Substitution series of a nanobody designed against competence protein TfoX

Target, competence protein TfoX from Bacillota: MATKRETLEQLLDRLTPHADVSFRAMMGEYVLYCGGKVVGGLYDGRLLVKPVAAACAMLPEAPLELSYDGAKPMLRVPFELPGETLAALFTAVADALPEPKKRRE

Starting nanobody (numbered sequentially, not by an antibody scheme): AVQLQASGGGFVQPGGSLRLSCAASGFEYEWLPMGWFRQAPGKEREFVSYISQLGSKTYYADSVKGRFTISRDNSKNTVYLQMNSLRAEDTATYYCAKARRSSSIGSESNYAYWGQGTQVTVSS

This is the structural model for those sequences.
Amino acid sequence: MATKRETLEQLLDRLTPHADVSFRAMMGEYVLYCGGKVVGGLYDGRLLVKPVAAACAMLPEAPLELSYDGAKPMLRVPFELPGETLAALFTAVADALPEPKKRRE
Amino acid sequence: AVQLQASGGGFVQPGGSLRLSCAASGFEYEWLPMGWFRQAPGKEREFVSYISQLGSKTYYADSVKGRFTISRDNSKNTVYLQMNSLRAEDTATYYCAKARRSSSIGSESNYAYWGQGTQVTVSS
Repeated sequence: MATKRETLEQLLDRLTPHADVSFRAMMGEYVLYCGGKVVGGLYDGRLLVKPVAAACAMLPEAPLELSYDGAKPMLRVPFELPGETLAALFTAVADALPEPKKRRE
Repeated sequence: AVQLQASGGGFVQPGGSLRLSCAASGFEYEWLPMGWFRQAPGKEREFVSYISQLGSKTYYADSVKGRFTISRDNSKNTVYLQMNSLRAEDTATYYCAKARRSSSIGSESNYAYWGQGTQVTVSS
């Protein structure tokens, strides 16, 4: 019921050359941000992203899975995808989400 | 509020040492990739050093390589720049900022949340 730190490190090494990806550790799992927006996470070693229309179109055969019991379904992303493809996916998810508040001043 | 706080500057003789700190607070996410830049009077801001999100990769400008060491303390969300063998040419205001991508580490446009600078003056 956890994600190894090594899995996070491997993902970040592949993503960060191509996109502004950050994380927050939470109870042995990781929440993933792109451009400051929550786009998904690592849950029990699985890469899950919010199932916005653009992401579903990019990965039409990817299954929907729960990050935990009672969570909203998310799109399960294959780890083997090229880093550029993962970055494009994360960016597409972030672009579909509203801007964070507090952009004034 | 999101803040980066740079500290540790001062006056030092040539050959001396200083350690700069950049502490991050107020971020919703843990952000680890940070860079140091410096700006001398009348010059453009220039890249000094970079450390990756998890600390596994570091880079240095040629002018400081072998003299400066960038490091991080995971428990304090703080990045350090140890500056040894300081020279008059190192006199500048030093800034820290969060890197967006692990590519383009020398480009100012790759950075956000610029900290307030801390002055380093190397003089006899």

All structures and changes in binding described here are computed by a model, not measured.

The first mutant combines Q53Y in CDR2 with S102Q in CDR3. In the starting nanobody, Gln53 hydrogen bonds to the backbone of target Val21, while Ser102 packs against target Thr16 and hydrogen bonds to its backbone and side chain. The pair is predicted to be strongly deleterious. No reliable binding pose emerges, possibly because larger side chains cannot fit these close polar contacts. The starting design remains the current lead.

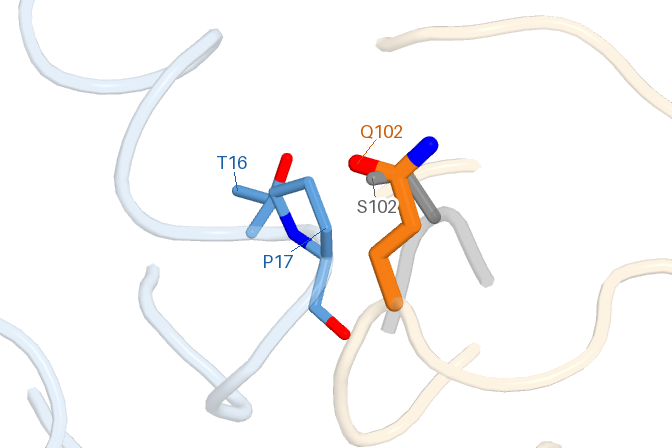
S102Q overlaid on the earlier pose near target Thr16 and Pro17, with the old side chain in gray, the new one in orange and target residues in blue. Here and below, any dashes link polar atoms that lie close in one sampled model; the discussion ignores those that don't recur across predictions.

The next mutant carries E28D in CDR1 and A112D in CDR3. Binder Glu28 rests against target Tyr33, and Ala112 has no stable target contact. Together the substitutions are predicted to be beneficial, and this mutant becomes the current lead. The shorter Asp28 still meets Tyr33, and binder Trp31 gains contact with target Arg5. Asp112 lies near target Asp20, a normally repulsive pairing, so the contacts do not readily explain the gain.

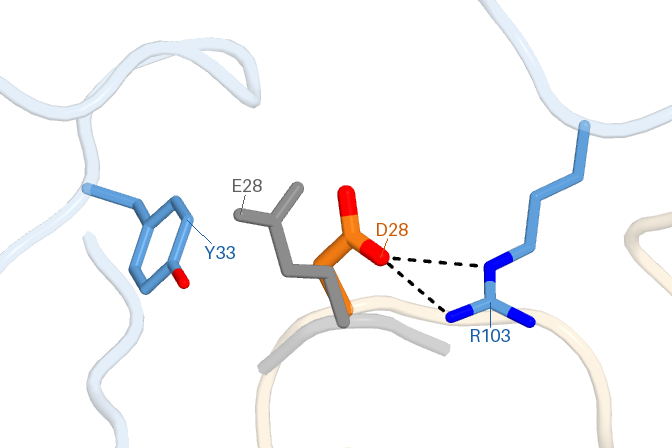
E28D with target Tyr33 and Arg103.

G26S and D28K both alter CDR1, where Gly26 makes no consistent contact and Asp28 touches target Tyr33. The predicted effect is deleterious. Ser26 adds no interaction, Lys28 stays against Tyr33, and binder Glu30 loses contact with target Arg24. A positive charge may be unwelcome near the target's basic residues, although losing the flexibility of glycine could also matter.

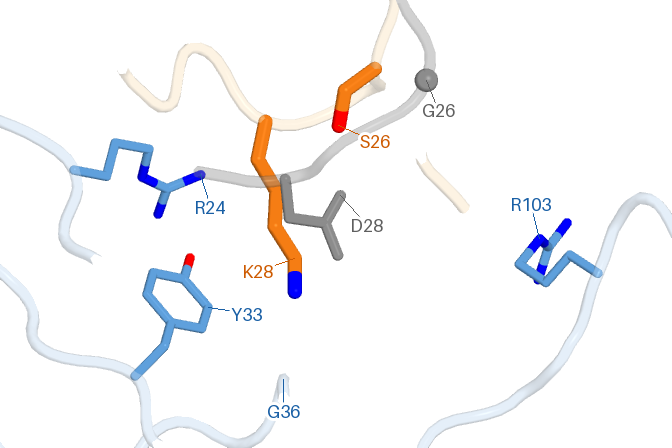
D28K and G26S with target Arg24, Tyr33, Gly36 and Arg103.

Q53W is paired with R101Y. Binder Gln53 bonds to the backbone of target Val21, and Arg101 in CDR3 lies along target Pro17, His18 and Ala19, hydrogen bonding to the His18 backbone. This mutant is predicted to be highly deleterious and cannot be placed with confidence. Rigid aromatic rings may be poor replacements for flexible polar side chains that reach the target backbone.

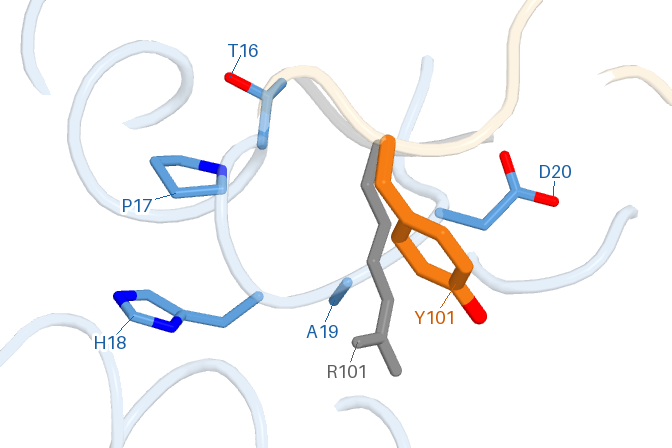
R101Y beside target residues Thr16 through Asp20.

W31F and K57R change binder Trp31, which contacts target Arg5 and Phe23, and Lys57 in CDR2, which forms a salt bridge with target Asp13. The combination is predicted to be neutral and is not carried forward. Phe31 keeps the Phe23 contact but not that with Arg5, and Arg57 preserves the salt bridge. Retaining the aromatic and basic character of these positions appears sufficient.

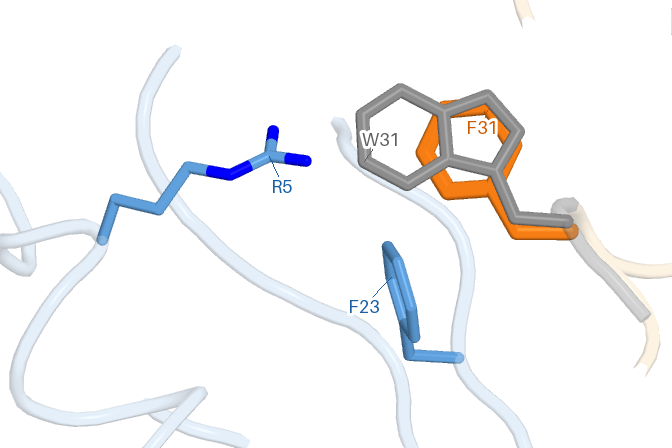
W31F with target Arg5 and Phe23.

G26E and R101H replace the noncontacting binder Gly26 and the arginine that follows the target loop from Pro17 to Ala19. A strongly deleterious effect is predicted, with no dependable pose. Histidine may lack the reach of arginine along this loop, or glutamate may disturb the shape of CDR1.

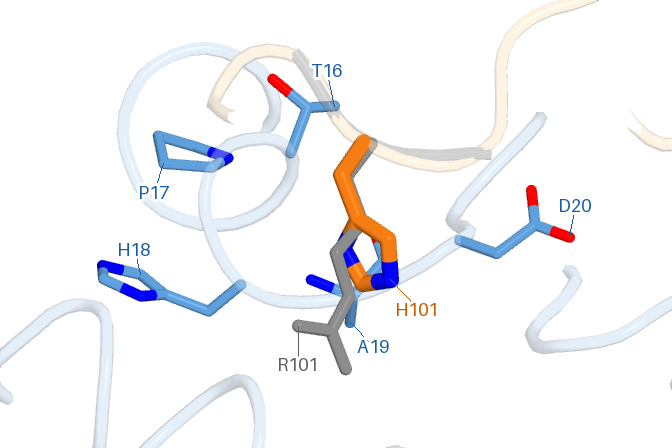
R101H beside target residues Thr16 through Asp20.

In the mutant with Y29F and K98T, the residues replaced are Tyr29 in CDR1, which packs against target Ser22 and Tyr33, and Lys98 in CDR3, the salt bridge partner of target Asp20. The result is predicted to be severely deleterious. The model settles on no clear complex. Loss of the charge pair is a plausible cause, but it is not separated from loss of the tyrosine hydroxyl.

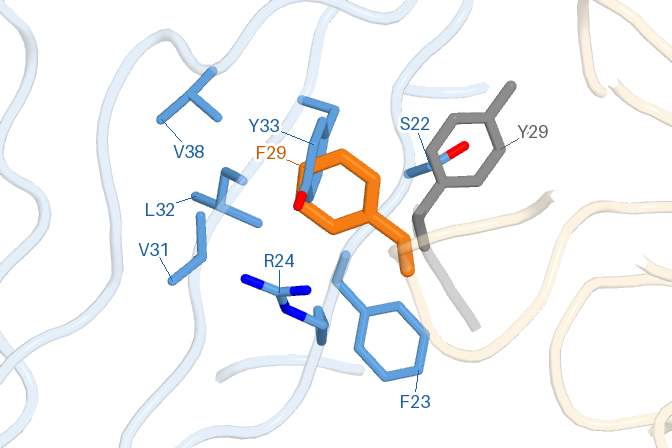
Y29F overlaid on the earlier pose, with target residues including Ser22, Phe23, Arg24 and Tyr33.

R100K and S103G both fall in CDR3. Arg100 lies against target Asp20, and Ser103 touches target Pro17 and hydrogen bonds to its backbone. These substitutions are predicted to be deleterious. Lys100 maintains contact with Asp20, whereas Gly103 only grazes target Thr16 and Pro17, suggesting that the missing serine hydrogen bond contributes to the decline.

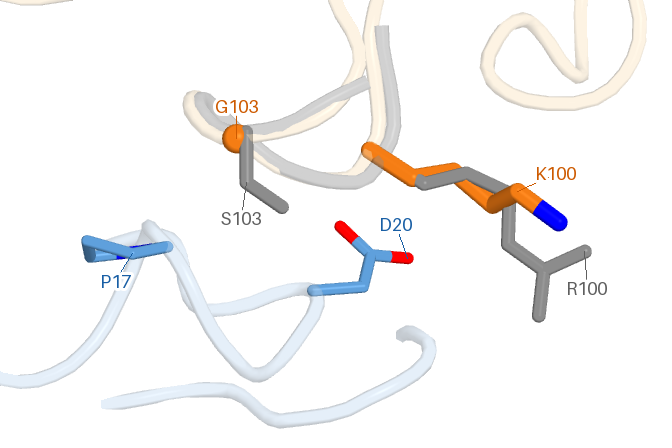
R100K and S103G with target Pro17 and Asp20.

L54I is combined with K98Y. Leu54 in CDR2 sits against target Glu9, Leu12 and Phe23, and binder Lys98 pairs with target Asp20. The mutant is predicted to be strongly deleterious, and its placement is uncertain. Tyrosine cannot supply the positive charge, and isoleucine, which branches nearer the backbone, may fit the leucine site poorly.

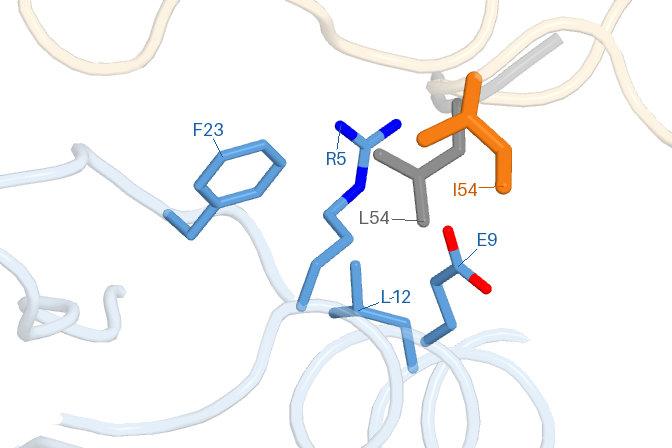
L54I overlaid on the earlier pose with target Arg5, Glu9, Leu12 and Phe23.

The single substitution K57V replaces the binder lysine that forms a salt bridge with target Asp13. It is predicted to be deleterious. Val57 makes no lasting target contact, which suggests that a long, basic side chain is useful beside this acidic face of the helix.

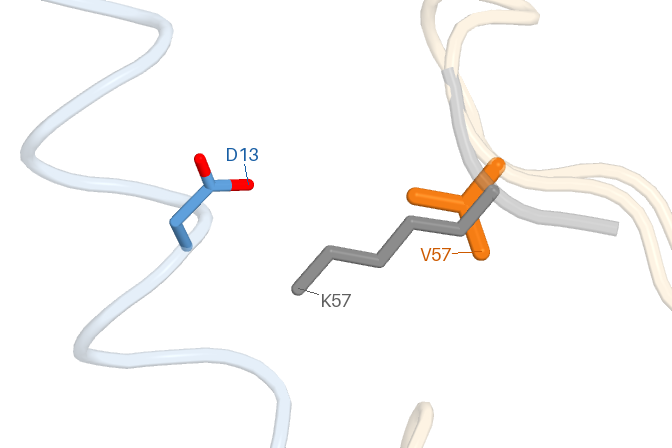
K57V with target Asp13.

F27S and L54F affect Phe27 in CDR1, which has no steady partner on the target, and binder Leu54, which meets target Glu9, Leu12 and Phe23. The prediction is a highly deleterious change, without a well-defined pose. A phenyl ring may be too bulky at position 54, and serine at position 27 may remove internal support for CDR1.

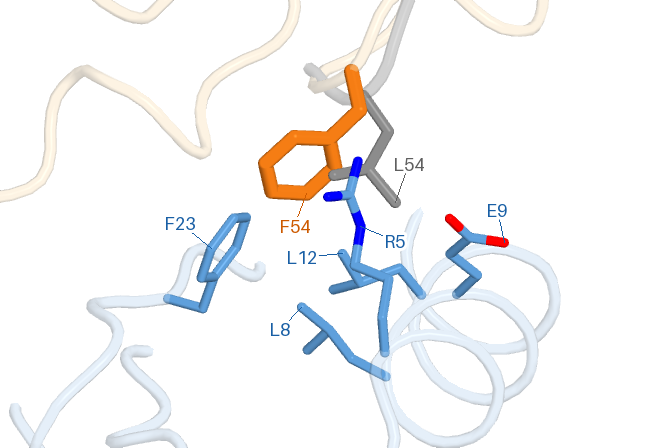
L54F overlaid on the earlier pose with target Arg5, Leu8, Glu9, Leu12 and Phe23.

Y29K alone exchanges the CDR1 tyrosine that lies against target Ser22 and Tyr33. It is predicted to be strongly beneficial and joins E28D and A112D in the current lead. Lys29 itself only brushes target Phe23 and Arg24, but the surrounding contacts shift. Binder Asp28 gains a hydrogen bond to target Tyr33 and a salt bridge to target Lys102, and binder Phe27 meets target Arg103. The backbone hydrogen bond with target Phe23 passes from binder Glu30 to Trp31, and these two residues lose their respective contacts with target Arg24 and Arg5. The gain probably reflects a better seating of CDR1 more than any interaction of the lysine.

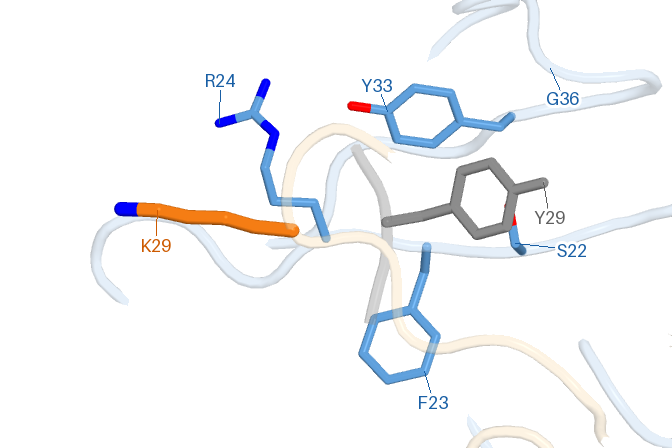
Y29K with target Ser22, Phe23, Arg24, Tyr33 and Gly36.

W31L and D112G are made together. Binder Trp31 now packs against target Phe23 and shares a backbone hydrogen bond with it, while Asp112 sits near target Asp20. The pair is predicted to be strongly deleterious. Leu31 retains both Phe23 interactions, and Gly112 has no stable contact. Binder Ser102 loses a hydrogen bond to the target Thr16 backbone, and binder Lys98 is no longer near target Arg103. Separating like charges should help, so the contacts explain the large loss poorly; glycine may loosen CDR3.

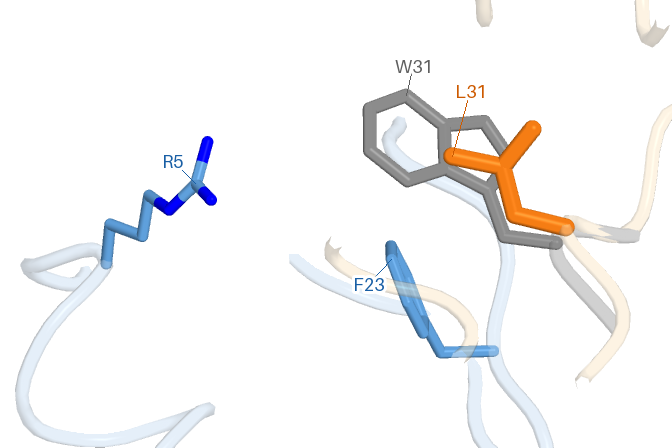
W31L with target Arg5 and Phe23.

L54W is accompanied by Y113I in CDR3. In the current lead, Leu54 nestles among target Arg5, Leu8, Glu9, Leu12 and Phe23, with its backbone hydrogen bonded to Arg5, and Tyr113 lightly touches target Arg103. This mutant is predicted to be severely deleterious. The nanobody adopts a different pose, in which Trp54 contacts target Glu9, Leu12, Asp13 and Phe23 and bonds through its backbone to Asp13, while Ile113 has no steady contact. The indole is probably too large for the space that leucine fills.

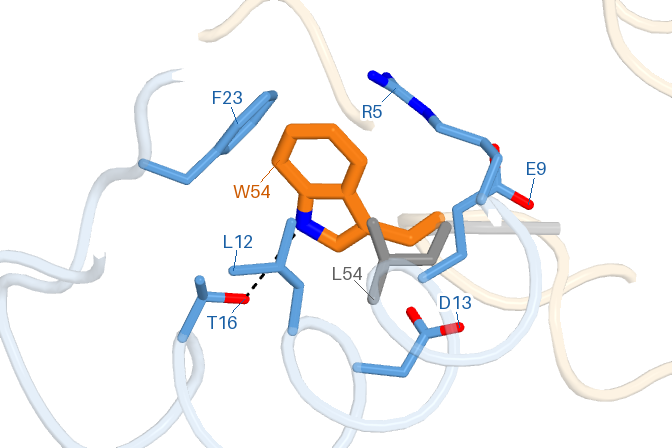
L54W, with the old binder overlaid on the new pose, near target Arg5, Glu9, Leu12, Asp13, Thr16 and Phe23.

S56R and D112G replace Ser56 in CDR2, which hydrogen bonds to target Glu9, and the binder aspartate near target Asp20. Their joint effect is predicted to be highly deleterious, and no trustworthy pose results. Arginine may be too long for the serine site despite its complementary charge. Both mutants containing Gly112 fare badly, although neither isolates that substitution.

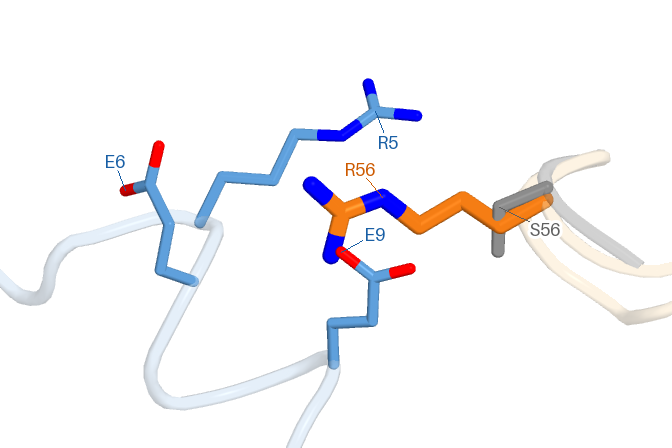
S56R overlaid on the earlier pose with target Arg5, Glu6 and Glu9.

K29D and W31I alter binder Lys29, which skims target Phe23 and Arg24, and Trp31, which holds Phe23 through packing and a backbone hydrogen bond. The mutant is predicted to be beneficial and becomes the current lead. Asp29 packs against Arg24, and Ile31 keeps both Phe23 interactions. Binder Gln53 gains contact with target Leu12 and a hydrogen bond to target Thr16. Meanwhile, binder Lys57 loses a salt bridge to target Glu9, Arg101 leaves target Pro17, and Ser102 loses a bond to the Thr16 backbone. Charge complementarity with Arg24 and a closer fit of Gln53 may outweigh these losses, though neither substitution can be credited alone.

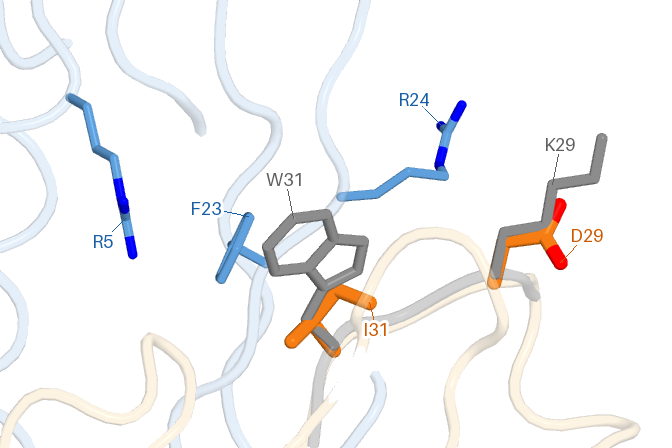
W31I and K29D with target Arg5, Phe23 and Arg24.

L54I is next paired with R101G. Binder Leu54 lies between the target helix and Phe23, and Arg101 contacts target His18 and Ala19. The combination is predicted to be strongly deleterious, leaving the binding mode unresolved. Altered branching at position 54, removal of the side chain at position 101, or both could be responsible.

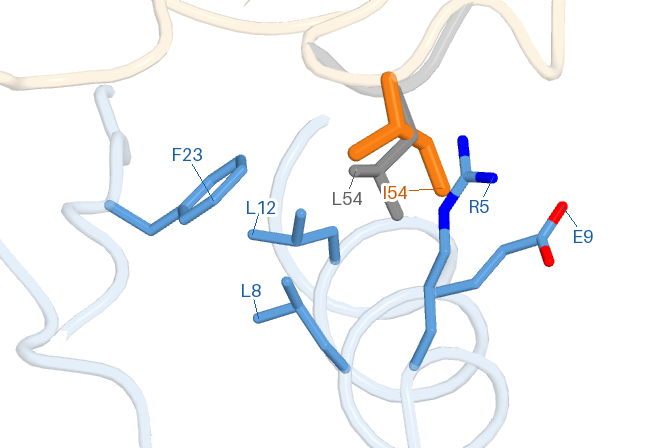
L54I overlaid on the earlier pose with target Arg5, Leu8, Glu9, Leu12 and Phe23.

I31N changes only the CDR1 isoleucine that packs against target Phe23 and bonds to its backbone. A severely deleterious effect is predicted, and the nanobody has no reliable placement. Because asparagine is similar in size but polar, the position likely needs a hydrophobic surface against the phenyl ring.

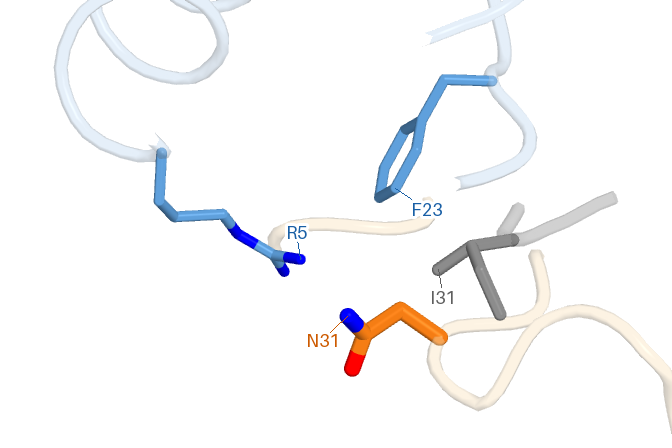
I31N with target Arg5 and Phe23.

R101K and S103T modify CDR3, where Arg101 touches target His18 and Ala19 and Ser103 contacts target Pro17 and bonds to its backbone. The pair is predicted to be neutral, so the current lead is retained. Lys101 keeps the same partners, and Thr103 stays against Pro17 without the hydrogen bond. Preserved packing may therefore matter more here than that particular bond.

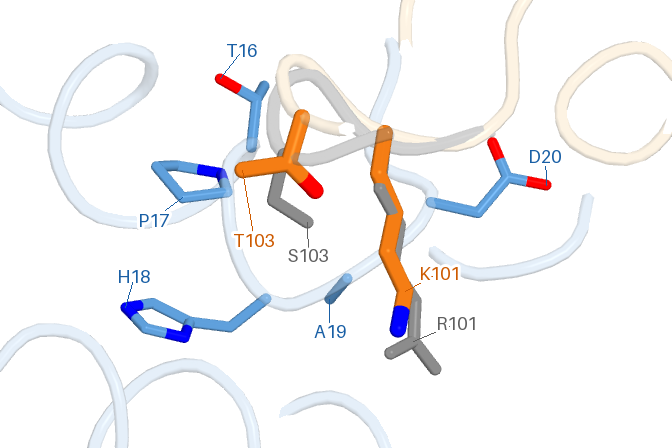
R101K and S103T beside target residues Thr16 through Asp20.

The best design overall carries E28D, Y29D, W31I and A112D relative to the start. It is predicted to bind far better than the starting nanobody, and its interface is modelled with confidence.

Final sequence: AVQLQASGGGFVQPGGSLRLSCAASGFDDEILPMGWFRQAPGKEREFVSYISQLGSKTYYADSVKGRFTISRDNSKNTVYLQMNSLRAEDTATYYCAKARRSSSIGSESNYDYWGQGTQVTVSS

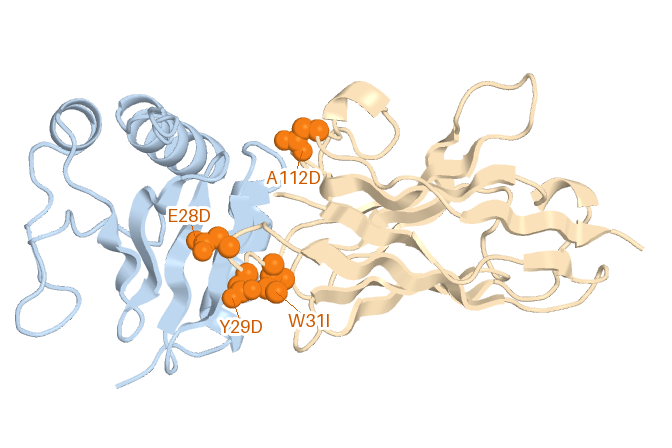
The final complex, with the target in pale blue, the binder in pale orange and the side chains that differ from the start as orange spheres.

The predictions favor a hydrophobic center built around target Phe23 and the neighboring helix. Leucine is preferred at binder position 54, where every mutant with isoleucine, phenylalanine or tryptophan fares much worse, though each carries a second substitution. Position 31 favors a hydrophobic side chain, such as isoleucine or an aromatic residue, and in the best design its backbone pairs with that of Phe23. Elsewhere in CDR1, the favored arrangement has Asp28 bonding to target Tyr33 and a nonaromatic residue at position 29, with aspartate facing target Arg24.

Around this center, the predictions favor keeping binder Gln53, Ser56 and Ser102 as hydrogen bonding partners for target Val21, Glu9 and Thr16, respectively, along with Lys98 opposite target Asp20 and a basic residue at position 57. The target loop from Pro17 to Ala19 is best matched by arginine or lysine at binder position 101 and serine or threonine at 103. Binder Asp112 appears worth retaining despite the nearby like charge. Single substitutions argue against asparagine at position 31 and valine at 57. With the lesser certainty of paired substitutions, the predictions also disfavor lysine at 28, larger side chains at 53, 56 and 102, loss of the positive charge at 98, and glycine at 101, 103 or 112.